# Nanobody mutations against CheY from Alteromonadaceae

The target is the chemotaxis response regulator CheY from Alteromonadaceae.

Target sequence: MDKLRPILVVDDVEAICTFICTVLQGNGYVHVDTAHDSAEVMSRVCRIDYQLILMDIKLPKVDGLELLSILHDEIPDAKIVMCSADTSEETVNLAYEIGAVGFLEKPVTPMSLLSLMERL

Starting nanobody, numbered sequentially along the chain: QVQLVESGGGLVQAGDSLRLSCAASGLTLLFVAVGWFRQAPGREREFVASIDPVGETTYGTDSVKGRFAISRDNAKNTMYLQMNSLKPEDTAVYYCAAVYVPRGPDSFKYWGQGTQVTVSS

In silico complex, binder last:
Amino acid sequence: MDKLRPILVVDDVEAICTFICTVLQGNGYVHVDTAHDSAEVMSRVCRIDYQLILMDIKLPKVDGLELLSILHDEIPDAKIVMCSADTSEETVNLAYEIGAVGFLEKPVTPMSLLSLMERL
Amino acid sequence: QVQLVESGGGLVQAGDSLRLSCAASGLTLLFVAVGWFRQAPGREREFVASIDPVGETTYGTDSVKGRFAISRDNAKNTMYLQMNSLKPEDTAVYYCAAVYVPRGPDSFKYWGQGTQVTVSS
């Protein structure tokens, strides 16, 4: 991934957002934003062209897979990676079918996150 | 199928108030910016107001500032335009519109059929 292009981290838990941002920034990613619900995601993406969105499947009031479908259609240049504690084959396959380019098992570790960033 | 349906228009006198409603189906307002536009006969369609998913509002012209208020009720999947102190110049067909990722007034993608507002002197 390009270290100068913006990344969006989406999770309703502030500590998770802070952790992921800290790992990315400690590895040279200079522009990392956070969002905690679907409204904040939509506000962010209308203002900034993100190269990558790391998005929790479980979000307040919405299914993150529904949001993935909307973003895939509306901002097709952004790469979207889903994050979830649910790693069932059905959930993973559906995320890729909708348009995800990756999948991270929660809890996210520095190794799993940075390994993903290298593969993207 | 996305559908936006306006209601609440009608004939009123100058100084009156009206509340327009826009009911959405086929999309959820949680994800969209929504707005109101109006078009008087022989004039270009004019942006009136918008509200984004986080609740931030934008108003189009000085003539509507302080008189009109846009709002949304996400639980009812409905947005509103409260119009106060109506003037004959507010006479128009009012349209509601929505878009996921707004890039200015020309980027609105989904449109209602419109509701007539007529303000007599």

All structures and changes in binding described here are computed, not measured.

## CDR3 and CDR1 against the target's helices

The first candidate carries Asp52Gln, Tyr100Met and Lys109Arg, and their predicted effect is to reduce binding sharply. In the template (the best design so far), Tyr100 of CDR3 rests against the target's Ile70 and Glu74, while Asp52 only grazes target Arg47 and Lys109 grazes Glu74. The mutant cannot be placed reliably on the target. Losing the aromatic ring is a plausible cause, though the mutations are not separated here.

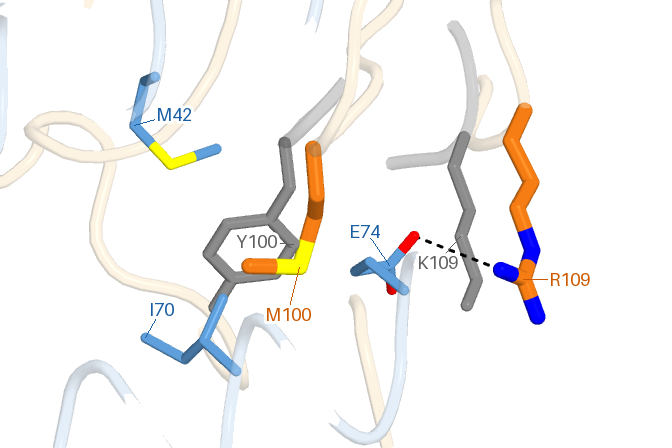
Tyr100Met and Lys109Arg near target Met42, Ile70 and Glu74, with old side chains gray, new ones orange and target residues blue. In every panel, a dashed line is a polar contact in that particular model; the text follows the consensus of the predictions, so the two can differ.

For Thr28Asn, Phe31Ser and Asp52Thr together, the prediction is a large regression from the template, with no dependable binding geometry. Thr28 makes no stable contact and Asp52 is marginal, but Phe31 of CDR1 lies against the target's Ser38, Val62, Glu66, Leu67 and Ile70. A small, polar serine could hardly cover that partly hydrophobic patch, which makes it the likeliest suspect.

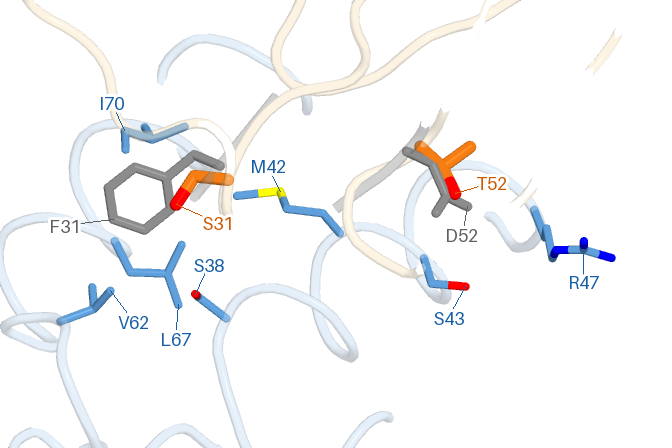
Phe31Ser and Asp52Thr with target Ser38, Arg47, Val62, Leu67 and Ile70.

## Position 30 and neighboring CDR2

What Leu30Ile does to predicted binding is essentially nothing, and the template stays. Leucine skims the target's Ser38, Ala39, Lys61 and Val62, while isoleucine skims only Ser38 and Val62. The salt bridge from binder Glu56 to target Arg47 also disappears, suggesting that it is dispensable.

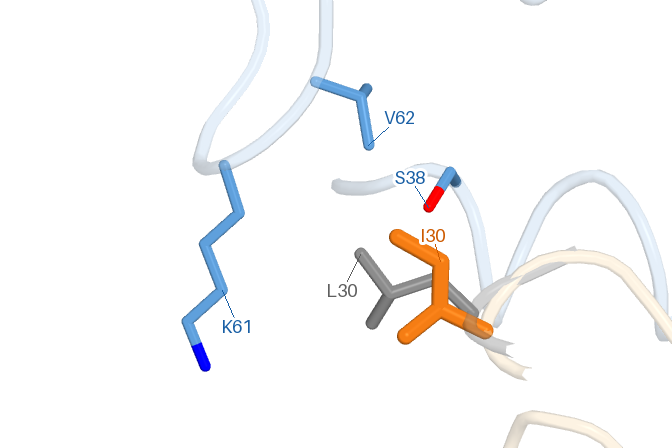
Leu30Ile beside target Ser38, Lys61 and Val62.

With Pro53Ile, predicted affinity is severely compromised. Pro53 of CDR2 sits against target Ala39, and the isoleucine variant finds no convincing placement. Hydrophobicity alone is apparently not enough: proline's compact ring, or its restraint on the loop backbone, may be what matters.

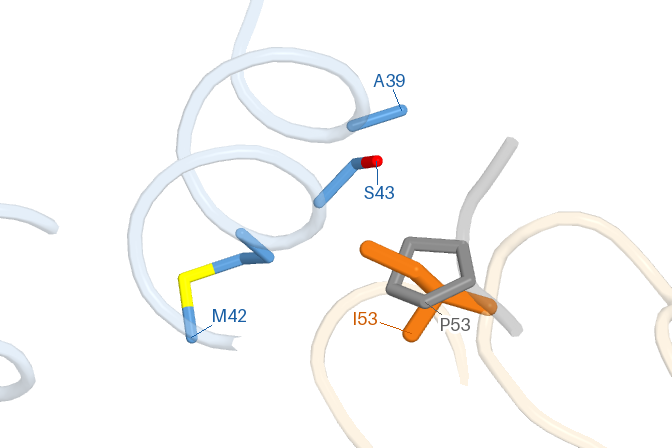
Pro53Ile beside target Ala39, Met42 and Ser43.

The model says Leu30Tyr leaves the interface about as strong as before. Tyrosine settles against target Val62, where leucine made only glancing contact, and binder Asp52 gains a salt bridge to target Arg47. These extra contacts bring no clear benefit, so the mutation is not kept.

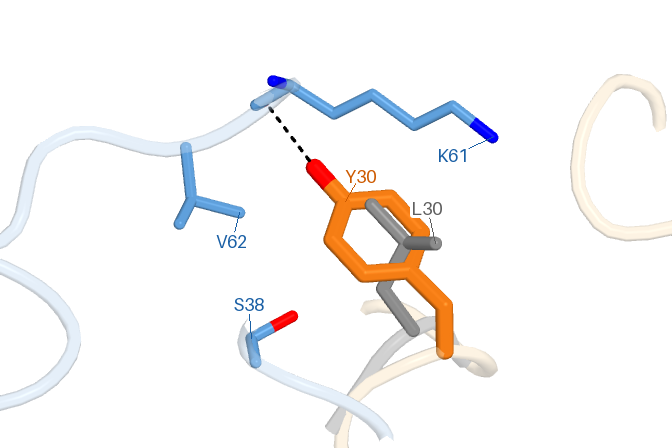
Leu30Tyr beside target Ser38, Lys61 and Val62.

## CDR3 and CDR2 along the helical face

What Tyr100Ala does, in the prediction, is greatly reduce binding. A methyl group replaces the ring that covered the target's Ile70 and Glu74, and no reliable complex emerges. As a lone mutation, it shows that the modelled interface depends on this side chain.

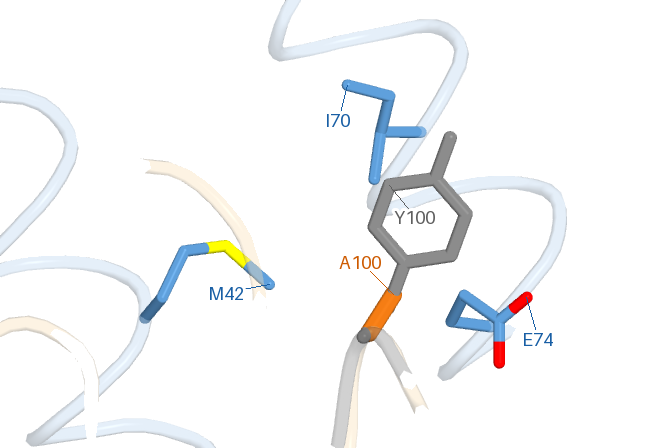
Tyr100Ala facing target Met42, Ile70 and Glu74.

Leu30Asp, Asp52Ser and Val54Arg together give a steep predicted regression, with no well-defined placement. In the template, Val54 fits against the target's Ala39 and Ser43, while Leu30 and Asp52 are peripheral. A long, charged arginine may not fit valine's space, and aspartate may be poorly suited to the surface near target Val62, but neither is tested alone.

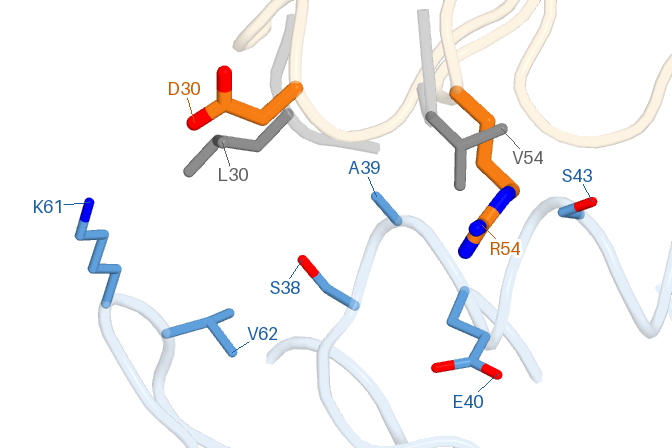
Val54Arg and Leu30Asp with target Ser38, Ala39, Glu40, Ser43 and Val62.

What the Val101Ala variant does to computed binding is reduce it drastically. Val101 of CDR3 nestles against the target's Val45 and Cys46, and with alanine the nanobody has no trustworthy position. Valine's branched side chain probably fills a nonpolar space that alanine cannot.

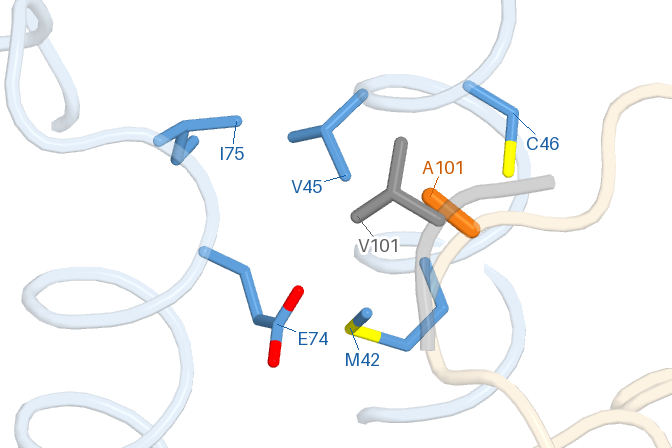
Val101Ala near target Met42, Val45, Cys46, Glu74 and Ile75.

For Asp52Gln alone, predicted affinity is essentially unaltered, and the template stays. A faint contact with target Arg47 gives way to a faint one with Cys46, so the negative charge seems unnecessary. This points to Tyr100Met, Lys109Arg or the combination as the problem in the first candidate.

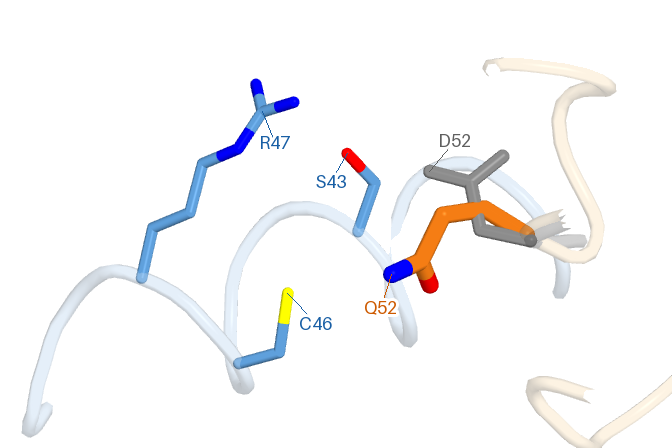
Asp52Gln near target Ser43, Cys46 and Arg47.

Given Tyr100Phe, Val101Lys and Arg103Lys, the model says the interface weakens greatly, and it cannot settle on a complex. Position 100 loses its hydroxyl, position 101 brings a charge toward the target's nonpolar Val45 and Cys46, and position 103 loses an arginine that brushed target Asp49 and Ile75. Lys101 is a reasonable suspect, but whether phenylalanine alone could replace Tyr100 remains open.

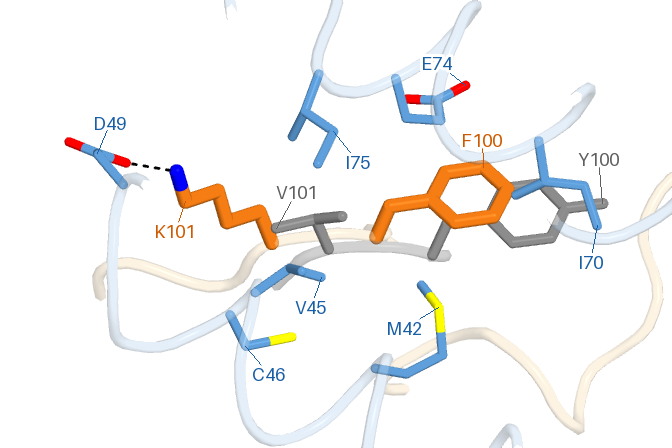
Val101Lys and Tyr100Phe with target Val45, Cys46, Ile70 and Glu74.

What Tyr100Ile does is cut predicted binding heavily, leaving the nanobody without a clear placement. Isoleucine is hydrophobic, but its shorter, branched shape presumably cannot span the target's Ile70 and Glu74 as a flat ring does.

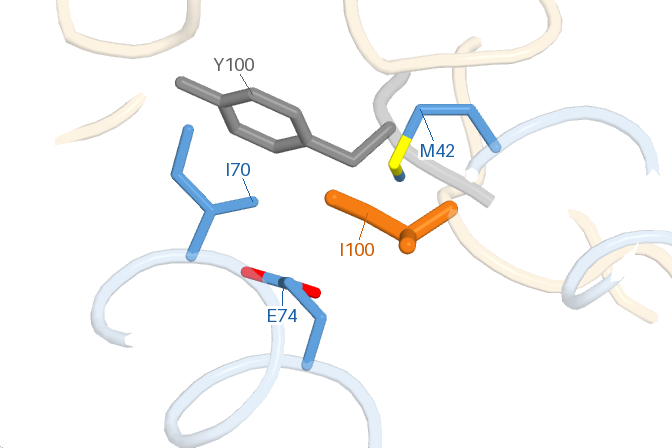
Tyr100Ile facing target Met42, Ile70 and Glu74.

Tyr100Asn is likewise a major predicted regression from the template, again without a reliable complex. Asparagine can form hydrogen bonds but offers little nonpolar surface to target Ile70. Polarity alone does not appear to replace tyrosine either.

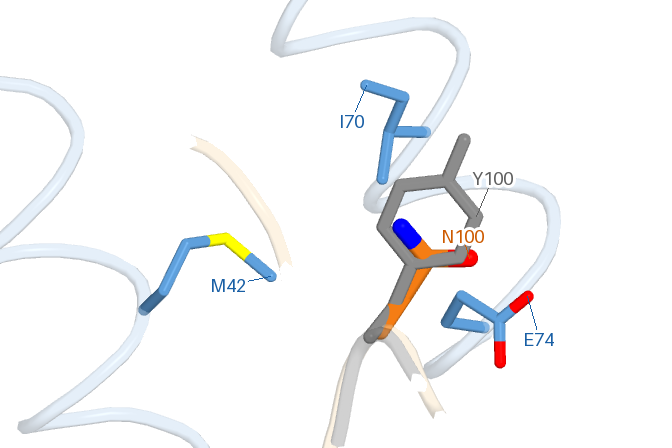
Tyr100Asn facing target Met42, Ile70 and Glu74.

## The CDR1 loop and position 100

What Ala33Ser does to predicted binding is improve it, and this candidate becomes the template. Neither alanine nor serine makes a lasting contact with the target, so direct contacts do not explain the gain. The new hydroxyl might influence how the nanobody's loops are held.

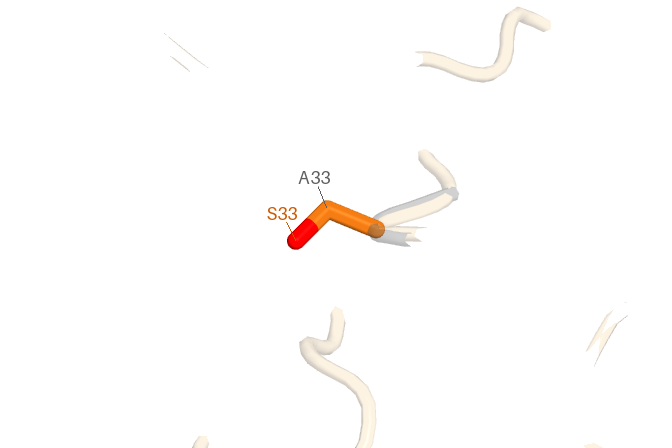
Ala33Ser, with no target residue close enough to be drawn.

With Tyr100Trp, predicted affinity is badly compromised, and the Ala33Ser template stays. There, Tyr100 lies against the target's Met42 as well as Ile70 and Glu74, whereas the tryptophan variant has no credible placement. Taken with alanine, isoleucine and asparagine, this suggests that the site needs tyrosine's particular shape, perhaps with its hydroxyl, rather than just any large or aromatic group.

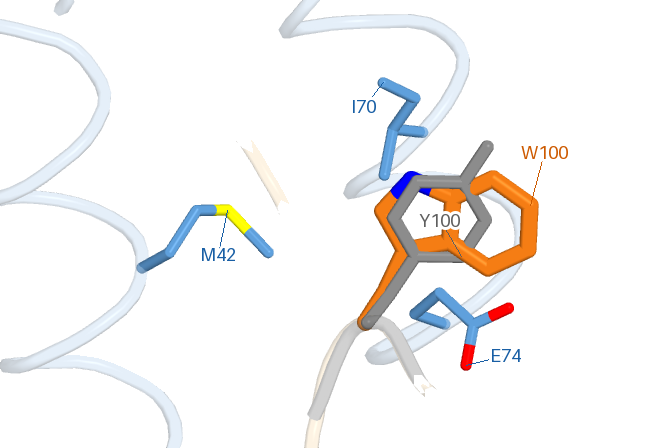
Tyr100Trp facing target Met42, Ile70 and Glu74.

The model says Val32Ala strengthens the interface, so it joins Ala33Ser in the template. Position 32 has no persistent target contact before or after, yet its surroundings shift. Binder Thr28 gains a hydrogen bond to target Glu66, Val54 loses contact with target Glu40 and Ser43, and the salt bridge from Glu56 to target Arg47 is lost. The smaller side chain may let CDR1 settle differently.

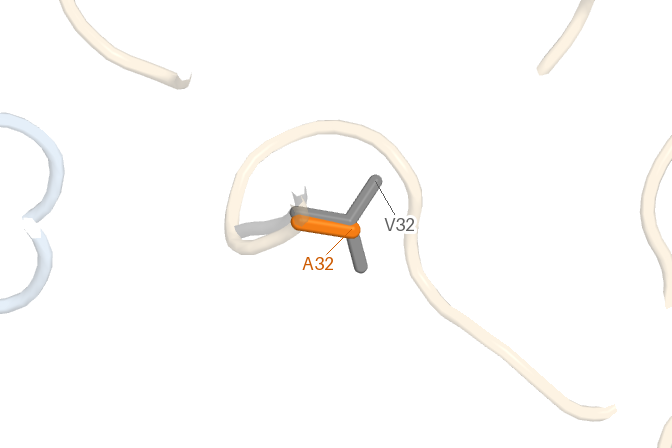
Val32Ala, with no target residue near enough to be shown.

What Thr28Gly, Leu29Phe and Leu30Ile do together is boost predicted binding, and all are kept. Gly28 gives up the hydrogen bond to target Glu66, and Phe29, like the leucine before it, has no stable target contact. Ile30 now rests against target Val62, which Leu30 only grazed. Closer nonpolar contact or a reshaped loop could contribute, but no single mutation can be credited, and Leu30Ile alone was neutral on the starting template.

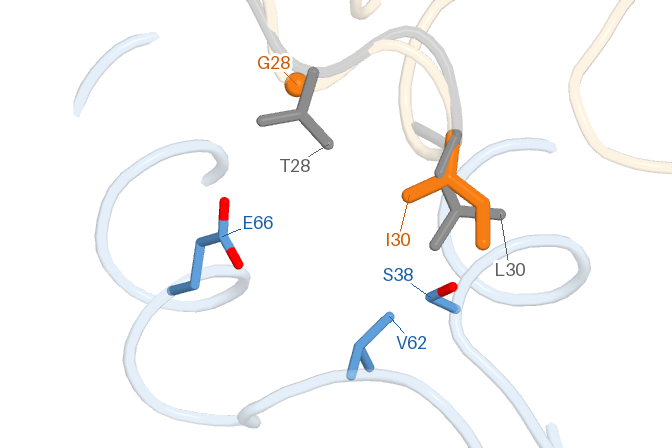
Leu30Ile and Thr28Gly with target Ser38, Val62 and Glu66.

## The whole interface

The best design carries Thr28Gly, Leu29Phe, Leu30Ile, Val32Ala and Ala33Ser, all in CDR1. It is predicted to bind far better than the start, although confidence in its modelled interface is only moderate.

Final nanobody: QVQLVESGGGLVQAGDSLRLSCAASGLGFIFASVGWFRQAPGREREFVASIDPVGETTYGTDSVKGRFAISRDNAKNTMYLQMNSLKPEDTAVYYCAAVYVPRGPDSFKYWGQGTQVTVSS

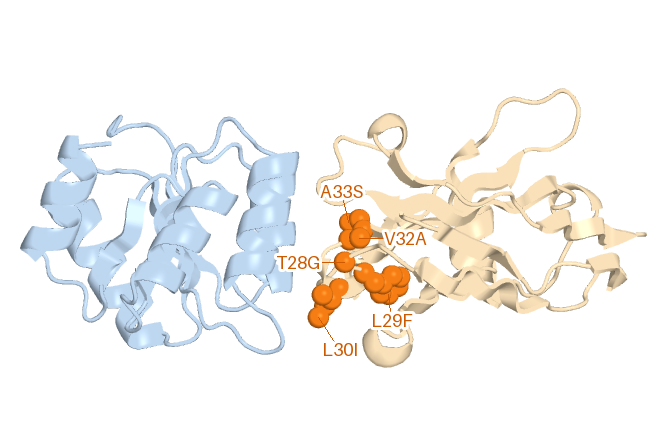
The final complex, with the target pale blue, the nanobody pale orange and side chains that differ from the start as orange spheres.

The predictions favor a binder that covers this mostly helical surface with closely fitted aromatic and nonpolar side chains. In CDR3, that means tyrosine at 100 against the target's Ile70 and Glu74, valine at 101 against Val45, Cys46, Glu74 and Ile75, and proline at 102 against Cys46. Binder Arg103 adds a salt bridge to target Asp49, though its value is not tested alone. In CDR2, Pro53 meets target Ala39 and Met42, with Val54 also on Ala39. In CDR1, Phe31 covers the patch around target Val62, Leu67 and Ile70, with a hydrophobic residue beside it at 30.

The predictions argue against replacing Tyr100 with smaller or bulkier residues, shrinking Val101, or swapping Pro53 for isoleucine. Serine at 31 and charges at 30, 54 or 101 also look risky, though they appear only in combinations. Salt bridges to target Arg47 seem optional. The computed gains come from keeping the central contacts and adjusting CDR1 around Phe31, including small residues at 32 and 33 that make no steady contact with the target themselves.